# Shaping a minibinder against a Nocardia HEPN domain protein

The target is a SAV-6107-like HEPN domain-containing protein from Nocardia, possibly a single domain of it. All structures and binding effects described here come from computation, not from experiment.

Target sequence: MFDLCEGRKGQQMAGRNDGREHAGHDGRAGGLLRQADALLTDSAWEHEPGERFRTAYLAALRGAGAMIALTGADRAPRARSRSAWVLLRRASPEFAMWADYFEAHSQLRADLEAGLDRAITDTRADEFCSRVGAFLYDVDDALVAAAKTRPQPSRDRDMTA

Starting design: DVEIEFDVEERGNNRTQAARIRDDRGPRYVFFEEYILEDGDFVDPDNPDDLDEAIDYLTEEFLDR

Structure prediction before any mutation:
Amino acid sequence: MFDLCEGRKGQQMAGRNDGREHAGHDGRAGGLLRQADALLTDSAWEHEPGERFRTAYLAALRGAGAMIALTGADRAPRARSRSAWVLLRRASPEFAMWADYFEAHSQLRADLEAGLDRAITDTRADEFCSRVGAFLYDVDDALVAAAKTRPQPSRDRDMTA
Amino acid sequence: DVEIEFDVEERGNNRTQAARIRDDRGPRYVFFEEYILEDGDFVDPDNPDDLDEAIDYLTEEFLDR
């Protein structure tokens, strides 16, 4: 019965310990963030830096998905793109710089998928994982903030325009 | 002018499926795993129907102007 509960639900986030668990249980956005946390944790076990980067990139995608689900950006009338990075930018202006950052990694991902193992060093992979962690921390903050105000008609502040 | 080259390979050992986009912003890759279906799930590149939808999304986004 050993469970590797090595910090499911983002142990670093446990220090906040507030509405995060409520947001984490509230449906699609919380589920995607939990998937993101699990993927980022898995990336720490990848000994190859290319695989570490790839797994962390998938974690970032799930974090973007959480924001998109939270805000409904993929259902907006003006959403012409179904790309997670484009939708993340539309979901919240506060996340536009994150969307730009992750979208800019497409060439590196292409190089790694083509089998260029020397495309990334351990140091760069670890830096990327750290940035993903910071991104997921910001996503968690957004879910917590929405949970504190969501049961009420304060939606016009948090809803997409 | 926009050029799209779909780099779609059947699932092998971790092959990623993407499109190479070339427009006035220059060349870049857009990976199908980055796309979100209408039900809110991410495209599964191993699912041919999901892949077809991703191709349609890309085509509409970049060529339907």

The 65-residue binder lays its strands against a target helix: Thr16 hydrogen-bonds to target Glu113, while Tyr29 and Phe31 cover the stretch from Ser106 to Ala110. In the following binder loop, Glu33 pairs with target Arg109, Glu34 and Ile36 form backbone hydrogen bonds with Ala84 and Arg82, and Phe42 rests on Leu61, Arg62, Gly65 and Ala84. The binder's helix reaches target Ser81 and Arg82.

Every replacement is made in the binder and judged against the parent sequence, the best design up to that point.

## Phe31Pro

Phe31, in the third strand, lies against target Ser106, Arg109 and Ala110. In the Phe31Pro variant, the predicted interaction is greatly weakened, and no reliable binding mode emerges. Proline lacks a backbone NH and probably distorts the strand while removing the ring's contacts.

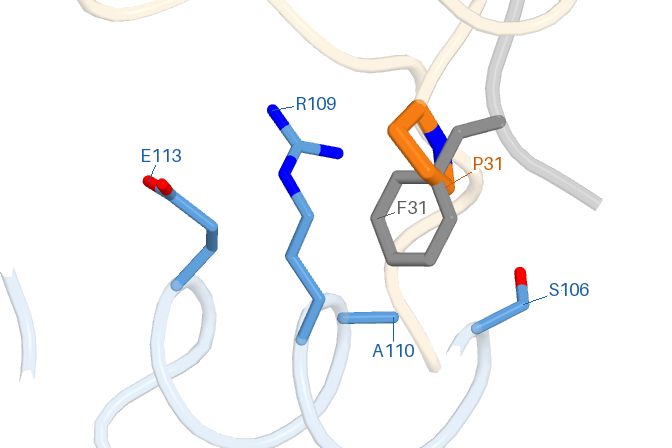
Phe31Pro beside target Ser106, Arg109 and Ala110, with the old side chain gray, the new one orange and target residues blue. These views use one predicted model apiece and draw its polar contacts as dashes; a bond that most other predictions lack is treated as absent in the text.

## Asn14Arg + Ile36Val

Asn14, in the second strand, has no lasting contact, while Ile36 touches target Ile68 and Ala84. With this pair, the binder is predicted to bind better, and both replacements enter the parent sequence.

Arg14 forms salt bridges with target Glu51 and Glu113, despite the nearby positive Arg54. Val36 keeps the backbone bonds to Arg82 and trades Ile68 for Leu87. Charge pairing is a plausible source of the gain, but neither replacement is tested alone.

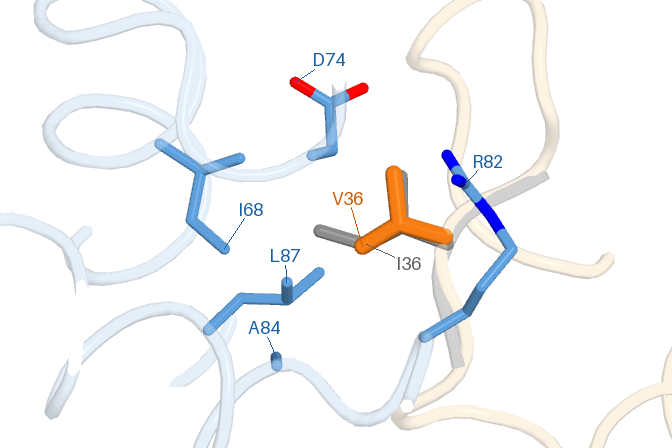
Ile36Val among target Ile68, Arg82, Ala84 and Leu87.

## Glu33Leu + Glu34Met

In the parent's loop, Glu33 pairs with target Arg54 and Arg109, and Glu34 touches Leu61 and hydrogen-bonds to Ser83. With Glu33Leu + Glu34Met in place, the modelled binder falls far short of its parent and cannot be placed confidently. Removing both carboxylates probably leaves the target's polar groups without partners.

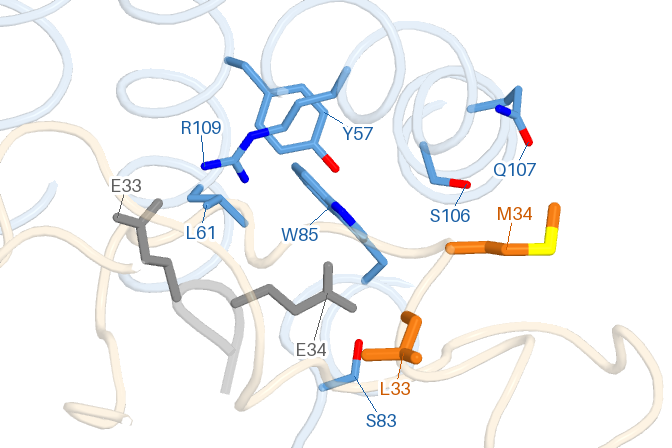
Glu33Leu + Glu34Met overlaid on the parent's pose, near target Leu61, Ser83 and Arg109.

## Phe31Met

Phe31 still covers target Ser106, Arg109 and Ala110. For this binder, Phe31Met is expected to hinder binding severely, and its placement becomes uncertain. Methionine is hydrophobic too, but its flexible, unbranched chain may fill the space less firmly.

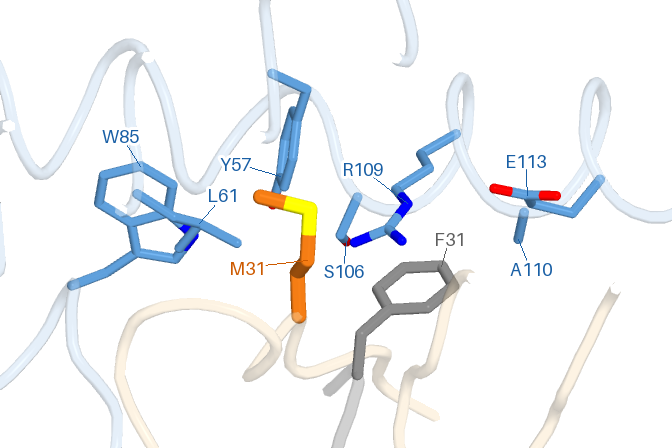
Phe31Met overlaid on the parent's pose, near target Ser106, Arg109 and Ala110.

## Arg14Lys + Leu37Phe

Arg14 bridges target Glu51 and Glu113, and loop residue Leu37 bonds to Arg82 through its backbone. In this variant, the computed interaction is much weaker, with no dependable pose. Lysine may not span two carboxylates as arginine does, or the phenyl ring may disturb the loop.

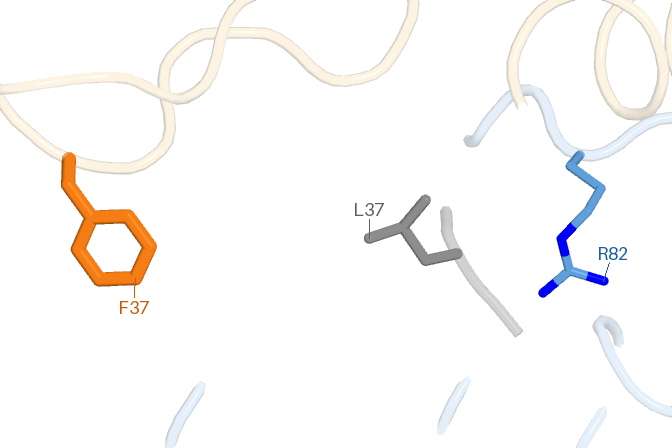
Leu37Phe overlaid on the parent's pose, beside target Arg82.

## Arg11Lys + Glu34Ile

Arg11, in the first strand, pairs with target Glu51 and touches Glu113; Glu34 meets Leu61, Ser83 and Ala84. The doubly replaced binder ends up binding far worse in the prediction, without a settled position. Isoleucine has no side-chain hydrogen bonds to offer and lysine has fewer than arginine, so either could be responsible.

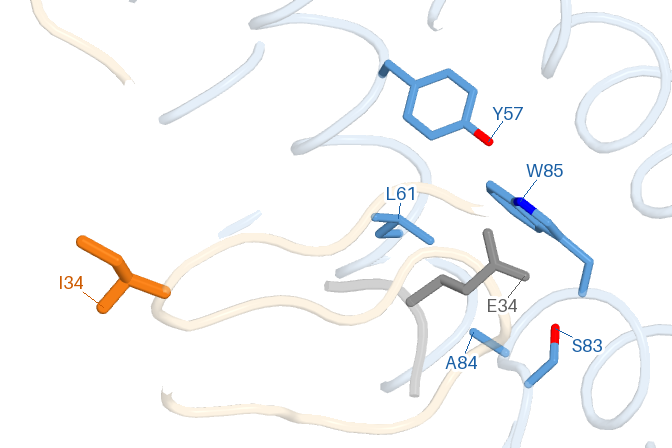
Glu34Ile overlaid on the parent's pose, near target Leu61, Ser83 and Ala84.

## Glu9Thr

In the parent, first-strand Glu9 leans on target Glu113 and Ala114. With Glu9Thr in place, the binder is predicted to underperform its parent by a wide margin, and no convincing complex forms. Threonine may be too short to reach this patch.

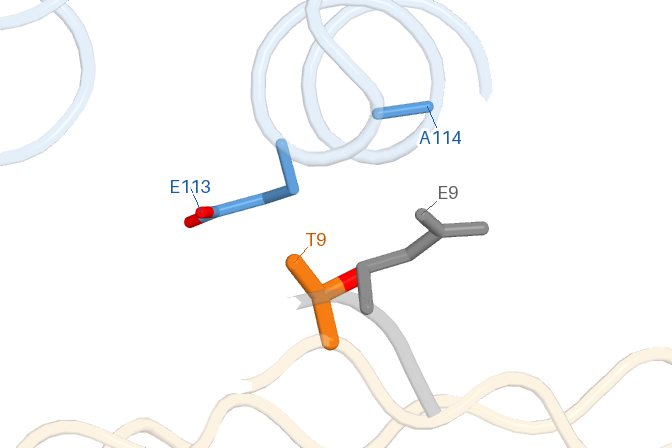
Glu9Thr overlaid on the parent's pose, beside target Glu113 and Ala114.

## Glu9Leu + Glu34Asp

Glu9 touches target Glu113 and Ala114, while Glu34 hydrogen-bonds to Ser83 and rests on Leu61. Together, these replacements help predicted binding, and both are carried forward.

Leu9 extends the contact to target Ala110 and removes a negative charge beside Glu113. Asp34 keeps the backbone bond to Ala84, hydrogen-bonds to target Tyr57 and pairs with Arg109. Binder Glu10 and Arg11 also gain backbone bonds to Glu113. Closer seating of the strand may explain the gain, though the credit cannot be divided.

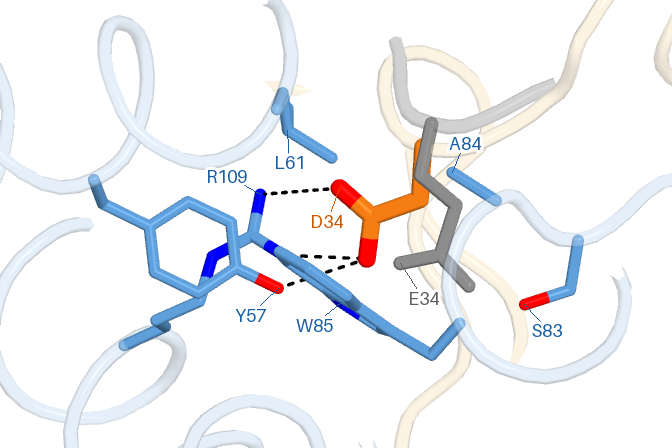
Glu34Asp among target Tyr57, Leu61, Ala84 and Arg109.

## Phe31Ser + Tyr35His

Phe31 lies on target Ser106, Arg109 and Ala110, and loop residue Tyr35 on Arg82 and Ser83. In this variant, the modelled interaction is sharply weakened.

Ser31 hydrogen-bonds to Arg109 but gives up the ring's packing, and His35 touches only Arg82. Binder Leu9 also slips off Ala110 and Glu113. A new polar bond apparently cannot repay the lost surface contact.

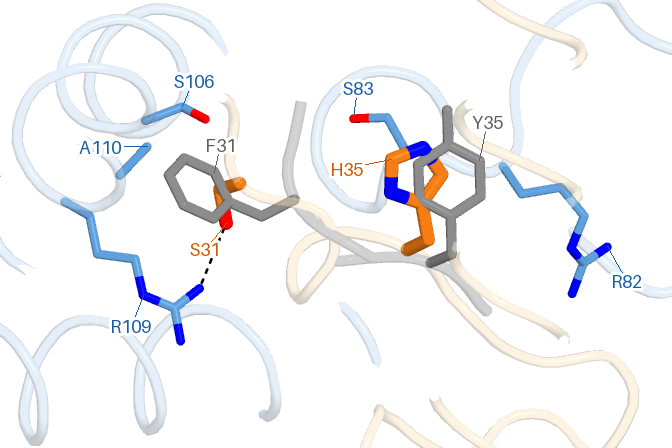
Phe31Ser + Tyr35His near target Arg82, Ser83, Arg109 and Ala110.

## Arg11Asp + Tyr35Phe

Arg11 now pairs with target Glu51 and Asp117 and bonds to the backbone of Leu112, while Tyr35 rests on Arg82 and Ser83. With these two changes, the binder is expected to bind far worse.

Phe35 keeps the tyrosine's contacts, but Asp11 puts a negative charge near Glu51 and Asp117. Turning attraction into repulsion is the likelier cause.

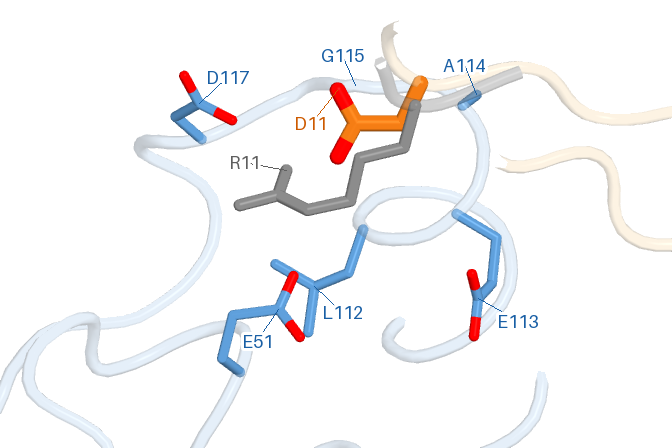
Arg11Asp near target Glu51, Leu112, Glu113 and Asp117.

## Phe42Trp

Loop residue Phe42 sits against target Leu61, Arg62, Gly65 and Ala84. With Phe42Trp in place, the binder trails its parent badly in predicted binding and has no trustworthy pose. The hollow over Gly65 may suit a phenyl ring yet be too tight for an indole.

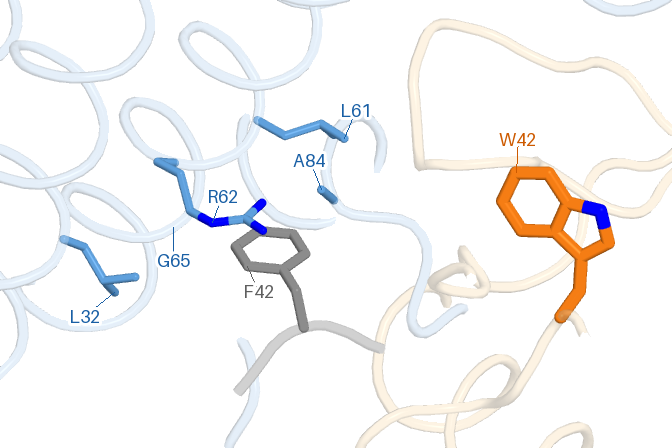
Phe42Trp overlaid on the parent's pose, near target Leu61, Arg62, Gly65 and Ala84.

## Asp34Val

Asp34 hydrogen-bonds to target Tyr57, pairs with Arg109 and contacts Leu61 and Ala84. For this binder, Asp34Val is computed to hinder binding strongly, leaving the arrangement unresolved. This single replacement suggests that the position needs a polar, preferably acidic group, in keeping with the earlier methionine and isoleucine designs.

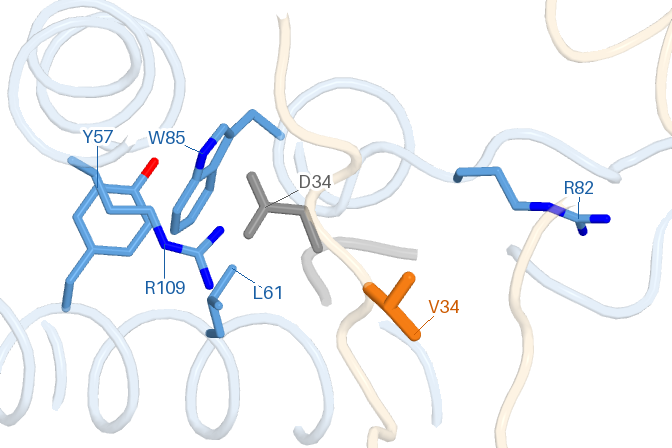
Asp34Val near target Tyr57, Leu61 and Arg109.

## Phe31Leu

Phe31 spans target Ser106, Arg109 and Ala110. In the Phe31Leu variant, the predicted interaction is strengthened, and this becomes the parent sequence.

Leu31 retains Arg109 and Ala110 but leaves Ser106. Binder Arg11 gains packing on Leu112 and Tyr29 a backbone bond to Gln107, while Asp34 loses its salt bridge. Leucine may let the sheet settle closer, being more compact than phenylalanine, less flexible than methionine, bulkier than serine and easier on a strand than proline.

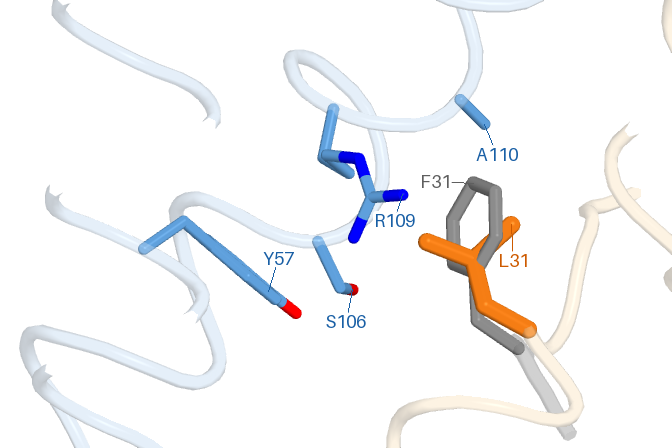
Phe31Leu beside target Ser106, Arg109 and Ala110.

## Asp34Glu + Tyr57Glu

Asp34 contacts target Tyr57, Leu61 and Ala84; the binder's own Tyr57, in its helix, lies against target Arg82. With this pair, the binder ends up binding much worse in the model, and its position is in doubt. Glutamate served at position 34 in earlier parents, so suspicion falls on losing the aromatic ring, although the surrounding sequence has since changed.

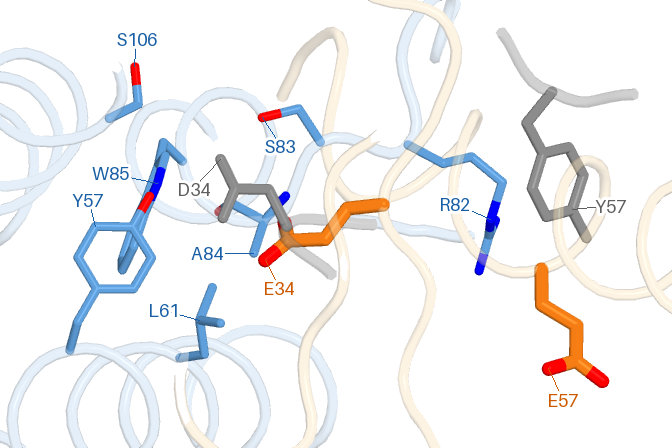
Asp34Glu + Tyr57Glu overlaid on the parent's pose, near target Tyr57, Leu61 and Arg82.

## Arg11Trp

Arg11 pairs with target Glu51 and Asp117 and engages Leu112 and Glu113. With Arg11Trp in place, the binder is predicted to underperform its parent.

Trp11 keeps the backbone bond to Glu113 and lies against Glu51, Glu113 and Gly115. Its broad ring probably makes up only partly for the lost salt bridges.

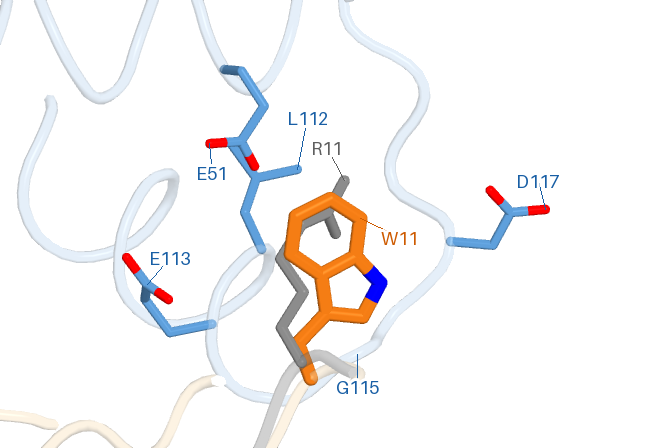
Arg11Trp among target Glu51, Glu113, Gly115 and Asp117.

## Leu9Glu + Glu10Gln

Leu9 covers target Ala110, Glu113 and Ala114, and Glu10 bonds backbone to backbone with Glu113. These replacements are expected to hinder binding greatly.

Neither new residue holds a steady contact, and binder Arg11 loses Glu51 and Leu112. The first strand seems to peel away, perhaps because a charge again faces the Glu113 patch, though Gln10 may contribute.

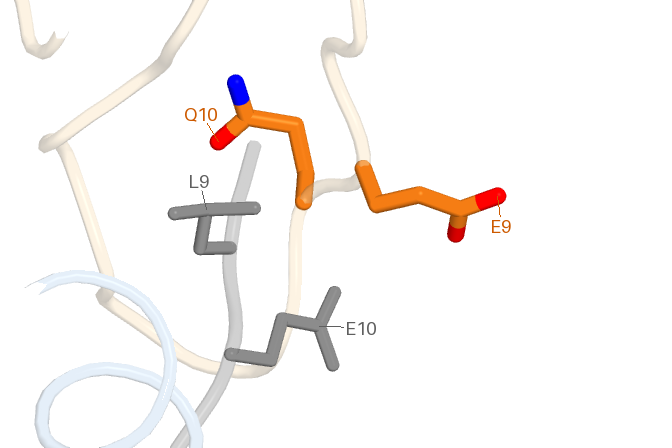
Leu9Glu + Glu10Gln with the old binder overlaid on the new pose and no target residue near enough to draw.

## Val36Gln + Glu61Ile

Val36 touches target Ala84 and Leu87 and bonds to Arg82 through its backbone; Glu61, in the binder's helix, hydrogen-bonds to Ser81. In this variant, the computed interaction is greatly weakened.

Gln36 reaches Ile68 and Leu87 but loses Ala84 and part of the bonding to Arg82, while Ile61 loses Ser81. The pair seems mismatched both ways, with a polar group on a nonpolar patch and a nonpolar group in place of a hydrogen-bond acceptor.

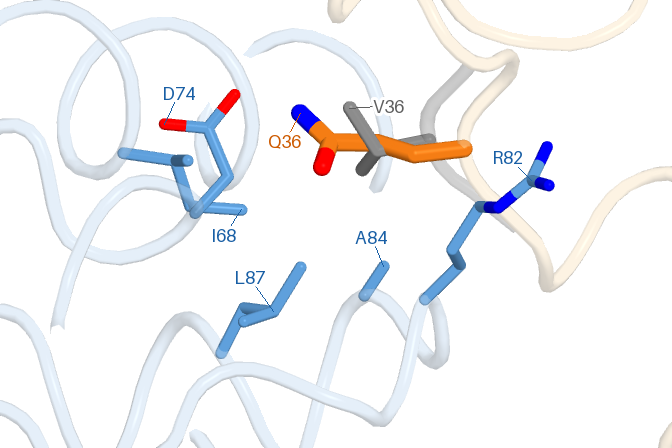
Val36Gln among target Ile68, Arg82, Ala84 and Leu87.

## The resulting design

The best design carries Glu9Leu + Asn14Arg + Phe31Leu + Glu34Asp + Ile36Val. It is predicted to bind far better than the starting design, with a confidently modelled interface.

Final sequence: DVEIEFDVLERGNRRTQAARIRDDRGPRYVLFEDYVLEDGDFVDPDNPDDLDEAIDYLTEEFLDR

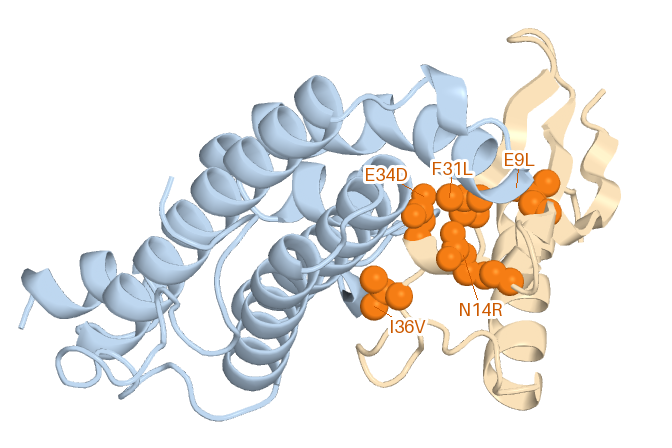
The whole final complex, with the target pale blue, the binder pale orange and side chains that differ from the start as orange spheres.

## What this target wants from a binder

The predictions favor arginines at binder positions 11 and 14, facing the target's acidic Glu51, Glu113 and Asp117. They favor leucines at 9 and 31, on the helix face around target Ala110.

In the binder's loop, they favor acidic residues at 33 and 34 near target Arg109 and Tyr57, a small hydrophobe at 36 against Ala84 and Leu87, and phenylalanine at 42 over Gly65. The best design also preserves backbone bonds to target Glu113, Arg82 and Ala84, with binder Tyr35 and Tyr57 on Arg82 and binder Glu61 on Ser81.

Single replacements argue against threonine at 9, tryptophan at 11 or 42, proline or methionine at 31, and valine at 34. Paired replacements add less certain warnings against negative charge at 11, polar residues at 31 or 36, and removal of the ring at 57.